# Fitting a nanobody to a bacterial PIN domain

How can a binder cover exposed hydrophobic side chains while satisfying the polar groups around them? This site on a bacterial PIN domain-containing protein posed that problem, with methionine, valine and leucine on its helices, charged residues alongside, and accessible backbone in a nearby loop and strands. All structures and binding effects described here were predicted by computation, and none was measured.

Target sequence: MSNKAIVLDANILIRAVLGTRVRELVMAHVHAVQFFAPDVAYTDARKYLPALLEKRGVASESAIAVLDSLVPLIQIVDAEIYGDAQAAALQRIGARDADDWPVLACAMAIGCPVWTEDADFFGTGVATWTTDRIQFYLN

Starting nanobody: EVQLVESGGGLVQPGRSLTLSCAASGSNFSLQIMGWYRQAPGKQRELVAAIISILTYEADSVKGRFTISRDNAKNSIYLQMNSLRPEDTALYYCARIQRTLGLTIYWGQGTQVTVSS

In silico complex, binder last:
Amino acid sequence: MSNKAIVLDANILIRAVLGTRVRELVMAHVHAVQFFAPDVAYTDARKYLPALLEKRGVASESAIAVLDSLVPLIQIVDAEIYGDAQAAALQRIGARDADDWPVLACAMAIGCPVWTEDADFFGTGVATWTTDRIQFYLN
Amino acid sequence: EVQLVESGGGLVQPGRSLTLSCAASGSNFSLQIMGWYRQAPGKQRELVAAIISILTYEADSVKGRFTISRDNAKNSIYLQMNSLRPEDTALYYCARIQRTLGLTIYWGQGTQVTVSS
Repeated sequence: MSNKAIVLDANILIRAVLGTRVRELVMAHVHAVQFFAPDVAYTDARKYLPALLEKRGVASESAIAVLDSLVPLIQIVDAEIYGDAQAAALQRIGARDADDWPVLACAMAIGCPVWTEDADFFGTGVATWTTDRIQFYLN
Repeated sequence: EVQLVESGGGLVQPGRSLTLSCAASGSNFSLQIMGWYRQAPGKQRELVAAIISILTYEADSVKGRFTISRDNAKNSIYLQMNSLRPEDTALYYCARIQRTLGLTIYWGQGTQVTVSS
């Protein structure tokens, strides 16, 4: 009966595919936490992974299968839902990195924290959790 | 409607193995998030293992000893429990985790595992 939610950025999605730490944290809390990502973060992860895996010598088909397996765990949020928050999100983070507005807007629309390694989210008025500290929120 | 039927529990000596089975009814089995939970006397129910598509997870307390698996043709999941210890004694539940409109967990009736000399 948990109401906890959190928005993931594209780098966290990529880490969930390429490594084990993020993926295990998501799966360990599958019964209690709602995980979200804006649609553009999923699109970016899916677009970016083949190139990253060629550098590592890993077949891109297996990574796309992992990413697709994460979709039932991580609810993808359409821009129609968070787009009205664009102006407010850009006001809070745009001077630091305007490309981060969809993640911030998604978290503002849902009313939950952001899971990211990017320090640009600090001080935006939305709680920010890094992977090494997120267990304090998920538990 | 989802029905979950566990089997395979029993009394075993420490160090031995058991395989738990859970047969699931309902559509779209291969797309479902499924898991094994356990509840020891006086303790809260805890996640032991979960599976979705090709991804598996086993809790740290059982990692390396327990393995979850799935057979889509039989609409079943399994928990292979090796190197059993007395602290693994619990009622083990099969679960389906539904995340479409919030978090809902559908439970089986449970199967008892007792590890004792």

Residues are numbered sequentially along each chain, without an antibody scheme. The binder's CDR2 loop lay against the target helices, while CDR3 and part of the framework gathered around the target loop containing His31. Each step mutated the template, meaning the best design up to that point.

## Step 1: Isoleucine in place of Thr56

Thr56 in the binder's CDR2 only grazed target Met27. With isoleucine there, the design came out ahead in the prediction and became the template. The new side chain also just grazed Met27, and binder Tyr57 lost contact with target Glu24, so the contacts did not explain the gain.

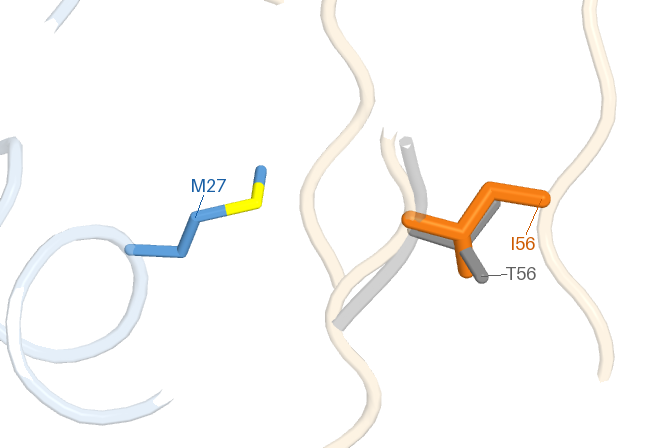
Isoleucine (orange) in place of binder Thr56 (gray), with target Met27 in blue. Each close-up shows one of several predicted models, with close polar atoms joined by dashes; the text counts only contacts that most of the models share.

## Step 2: Leucine in place of Ile33

Ile33 in CDR1 rested against target Val30, Pro72 and Leu73. Its isomer leucine came out behind in the prediction. It kept only Leu73, and hydrogen bonds from binder Tyr37 to target His31 and from the binder's Arg99 backbone to target Gln75 disappeared. Branching close to the backbone probably suited this space better.

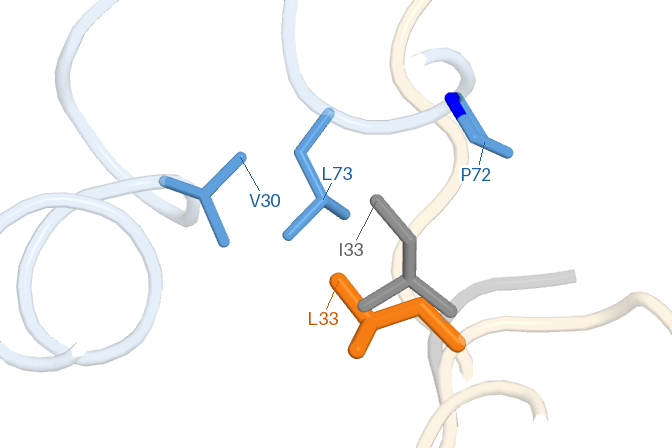
Leucine in place of binder Ile33, with target Val30, Pro72 and Leu73.

## Step 3: Tyrosine in place of Leu55

Leu55 in CDR2 sat among target Arg23, Met27, Val66, Ser69 and Leu70. The prediction put tyrosine far behind. No reliable pose emerged, so its contacts were unknown, but a long ring ending in a hydroxyl may have been too much for the space between the helices.

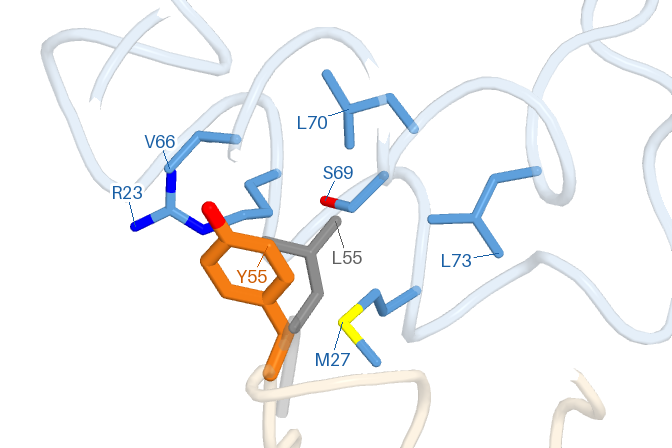
Tyrosine in place of binder Leu55, with target Arg23, Met27, Val66, Ser69, Leu70 and Leu73.

## Step 4: Isoleucine in place of Leu103

In CDR3, Leu103 touched target Asn3, His31 and Ala32. Isoleucine came out far ahead in the prediction and was carried forward. It retained those partners and added target Val33 and Gln34, although binder Ile97 lost contact with His31. Since the isomers have the same size and similar hydrophobicity, a closer match to the loop's shape was the likely reason.

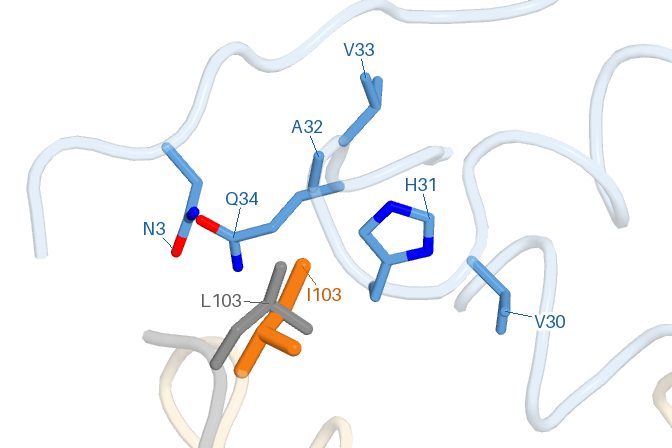
Isoleucine in place of binder Leu103, with target Asn3 and Val30 through Gln34.

## Step 5: Aspartate in place of Leu55

This mutation put a negative charge where binder Leu55 met target Arg23, Met27, Val66, Ser69 and Leu70. The design fell far behind in the prediction. Aspartate formed a salt bridge with Arg23 and still touched Met27, but gave up the other partners, and binder Tyr37 lost its hold on target His31. The ion pair apparently could not repay the lost packing and the cost of taking a carboxylate out of water.

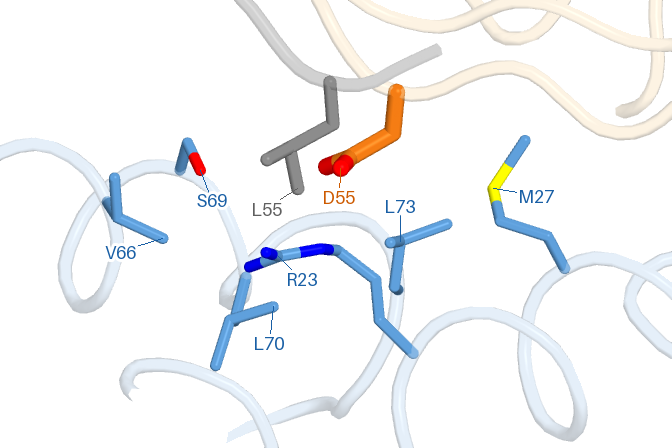
Aspartate in place of binder Leu55, with target Arg23, Met27, Val66, Ser69, Leu70 and Leu73.

## Step 6: Valine in place of Ile52, threonine in place of Ile56

In CDR2, Ile52 lay against target Pro72 and Leu73, while Ile56 brushed target Met27. Shortening the first to valine and returning the second to threonine put the design ahead in the prediction, and both mutations entered the template.

Both positions kept their partners. Elsewhere, binder Ser53 gained packing against target Ser69, and binder Ile105 loosened from target His31. The smaller valine may have let CDR2 settle, but neither mutation was tested alone on this template, so the credit belonged to the pair.

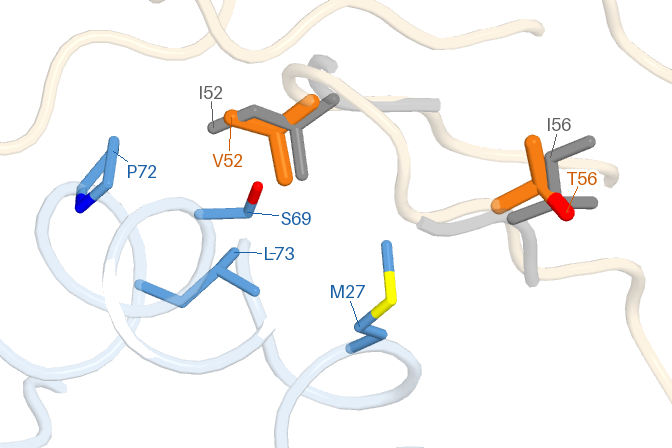
Valine in place of binder Ile52 and threonine in place of Ile56, with target Met27, Ser69, Pro72 and Leu73.

## Step 7: Phenylalanine in place of Val52

Binder Val52, in contact with target Pro72 and Leu73, was enlarged to phenylalanine. This variant came out far behind in the prediction. The ring also reached target Ser69, but binder Ser53 stopped packing there, and binder Ile33 lost target Val30 and Pro72. The extra bulk seemed to displace its neighbours.

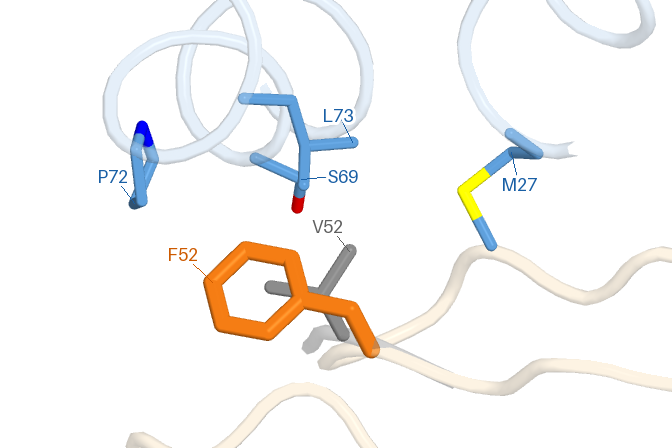
Phenylalanine in place of binder Val52, with target Met27, Ser69, Pro72 and Leu73.

## Step 8: Glutamate in place of Ile105

Ile105 in CDR3 made only glancing contact with target His31. Glutamate left the design behind in the prediction. Its own contact was equally faint, and framework Leu47 of the binder lost His31. A charge may have been unwelcome beside that packing, though the contacts offered little evidence.

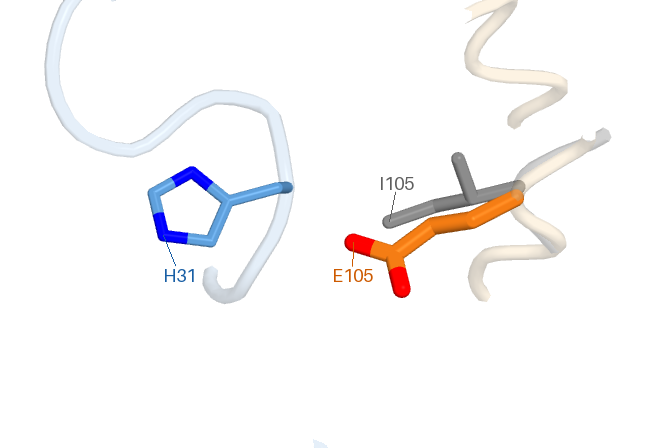
Glutamate in place of binder Ile105, with target His31.

## Step 9: Histidine in place of Tyr57, glycine in place of Thr104

Tyr57 in CDR2 spanned target Glu24, Met27 and Ala28, whereas Thr104 in CDR3 had no lasting target contact. Together, the mutations came out behind in the prediction. Histidine no longer reached Glu24, and glycine found no steady partner. Either the smaller ring or a more flexible CDR3 could have been responsible, and this step could not separate them.

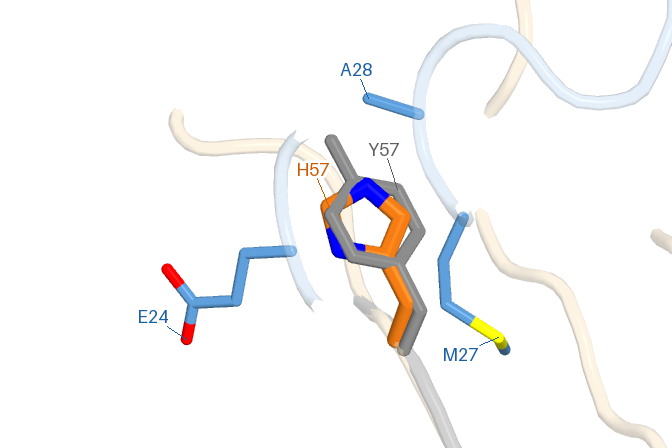
Histidine in place of binder Tyr57, with target Glu24, Met27 and Ala28.

## Step 10: Threonine in place of Gly102

Gly102 in CDR3 lightly touched target Gln34. Threonine came out about level in the prediction, so the template kept glycine. The new side chain brushed target Asn3 and Gln34, and backbone hydrogen bonds appeared from binder Thr100 and Leu101 to Gln34 and from binder Ile103 to Asn3. These may simply have replaced comparable bonds to water.

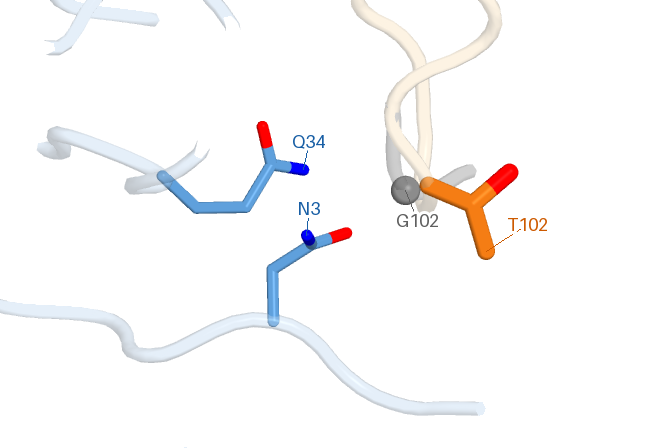
Threonine in place of binder Gly102, with target Asn3 and Gln34.

## Step 11: Serine in place of Leu55

A small polar residue took over binder Leu55's seat among target Arg23, Met27, Val66, Ser69 and Leu70. In the prediction it finished behind the template. Serine touched Met27 and hydrogen-bonded to Ser69, but binder Ser53 lost its own bond to that residue. In effect, one hydrogen bond was traded for another, and the lost hydrophobic packing probably decided the result.

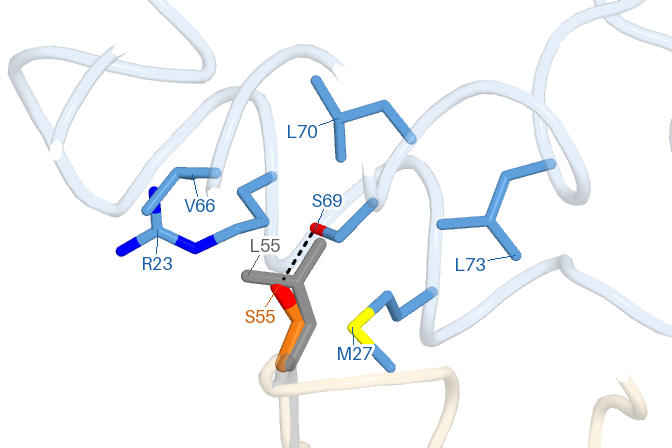
Serine in place of binder Leu55, with target Arg23, Met27, Val66, Ser69, Leu70 and Leu73.

## Step 12: Alanine in place of Ile103

Binder Ile103 covered target Asn3 and the stretch from His31 to Gln34. Trimming it to alanine sent the design far behind in the prediction. Alanine merely skimmed target Met1, Val30 and His31, while binder Arg99 lost its packing on Val30 and its bond to the target's Pro72 backbone. Isoleucine likely both filled this patch and steadied the rest of CDR3.

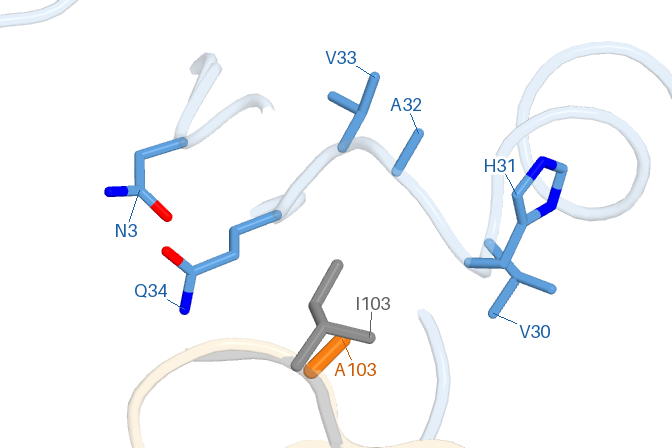
Alanine in place of binder Ile103, with target Asn3 and Val30 through Gln34.

## Step 13: Phenylalanine in place of both Ile54 and Thr100

Ile54 in CDR2 leaned on target Ala65 and Val66, and Thr100 in CDR3 grazed target Gln75. The double mutation ran about even in the prediction and was not kept. Neither ring found a new partner, suggesting that the added bulk faced solvent, although opposing effects could also have cancelled.

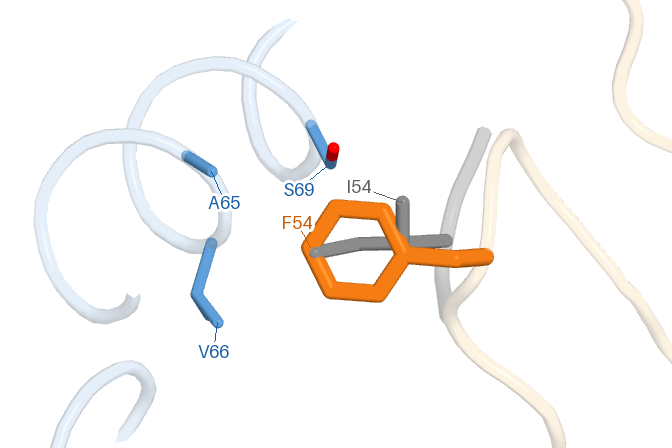
Phenylalanine in place of binder Ile54, with target Ala65, Val66 and Ser69.

## Step 14: Glycine in place of Arg99

Arg99 in CDR3 hydrogen-bonded to the target backbone at Val30, Val33, Pro72 and Leu73, lay against Val30, and bonded to target Gln75 through its own backbone. Glycine came out behind in the prediction. It kept the Gln75 bond and added a backbone bond to target Gln34, but every side-chain interaction vanished. Arginine's reach and hydrogen-bond donors probably mattered because they bridged separate stretches of the target.

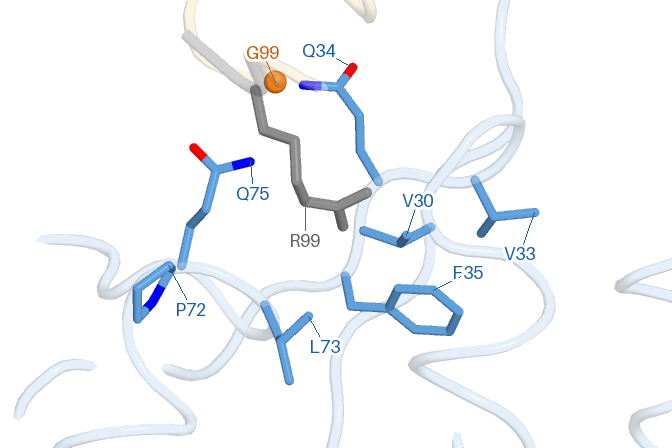
Glycine in place of binder Arg99, with target Val30, Val33, Gln34, Phe35, Pro72, Leu73 and Gln75.

## Step 15: Lysine in place of Gly102

Binder Gly102, just within reach of target Gln34, received a long, positively charged side chain. The prediction placed this variant roughly level with the template, which stayed unchanged. Lysine grazed target Asn3 and Gln34, and binder Thr100 and Leu101 again made backbone bonds to Gln34. As with threonine, extra bonds at this apparently exposed edge brought no clear benefit.

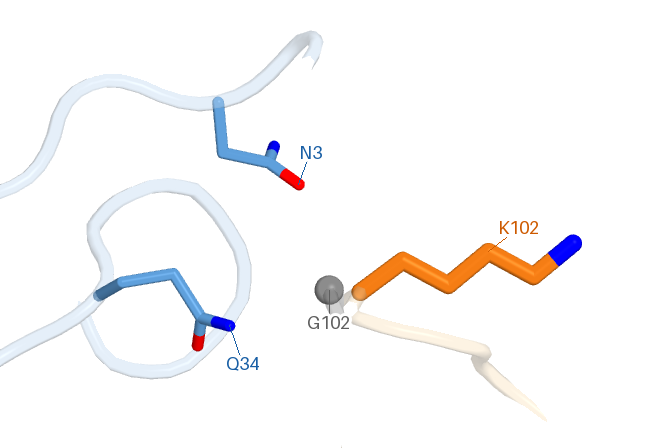
Lysine in place of binder Gly102, with target Asn3 and Gln34.

## Step 16: Histidine in place of Tyr57

Binder Tyr57, lying across target Glu24, Met27 and Ala28, was now mutated with Thr104 left intact. Histidine alone came out behind in the prediction. It again held Met27 and Ala28 but missed Glu24, suggesting that tyrosine's longer reach was useful. This mutation could therefore account for the setback in step 9, though the glycine's own effect remained unknown.

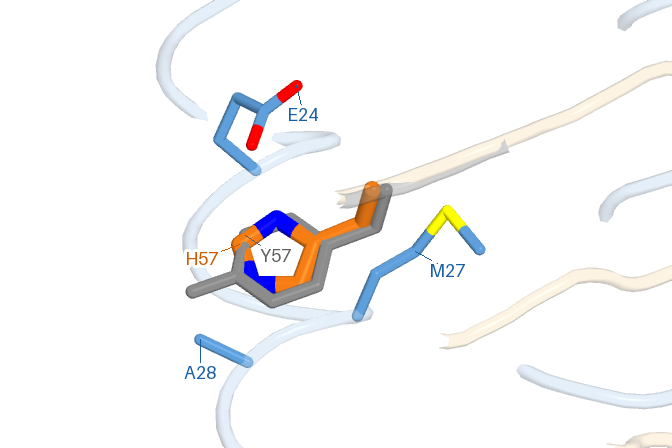
Histidine in place of binder Tyr57, with target Glu24, Met27 and Ala28.

## The resulting design and what the target wanted

The best design was the template from step 6, with valine in place of Ile52 and isoleucine in place of Leu103, and with position 56 back at its starting threonine. It came out far ahead of the start in the prediction, and its interface was modelled with confidence.

Final nanobody: EVQLVESGGGLVQPGRSLTLSCAASGSNFSLQIMGWYRQAPGKQRELVAAIVSILTYEADSVKGRFTISRDNAKNSIYLQMNSLRPEDTALYYCARIQRTLGITIYWGQGTQVTVSS

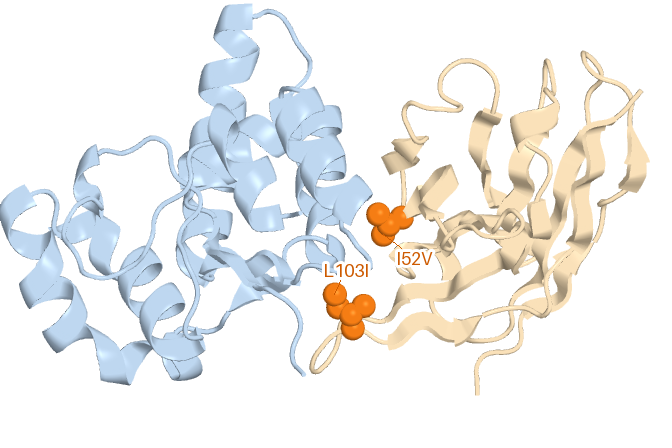
The whole final complex, with the target pale blue, the binder pale orange and the side chains that differ from the start as orange spheres.

Above all, the predictions favored aliphatic side chains of particular shapes. The binder's Leu55 fitted between the target helices, its Ile103 followed the target from His31 to Gln34, and its Ile33 and compact Val52 shared target Pro72 and Leu73. Around these, they favored arginine at binder position 99 to bond with target backbone, and tyrosine at 57 to reach target Glu24. Framework Tyr37 and Leu47 against target His31, and the salt bridge from binder Lys63 to Glu24, also belonged to the modelled interface but were never varied.

The predictions argued against tyrosine, aspartate or serine at binder position 55, a bulky ring at 52, a negative charge at 105, and shorter side chains at 57, 99 or 103. They tolerated the mutations at 102 and the paired rings at 54 and 100 without rewarding them. Close hydrophobic fit appeared to count for more than added polar bonds, down to the choice of isomer, with isoleucine preferred over leucine at both 33 and 103.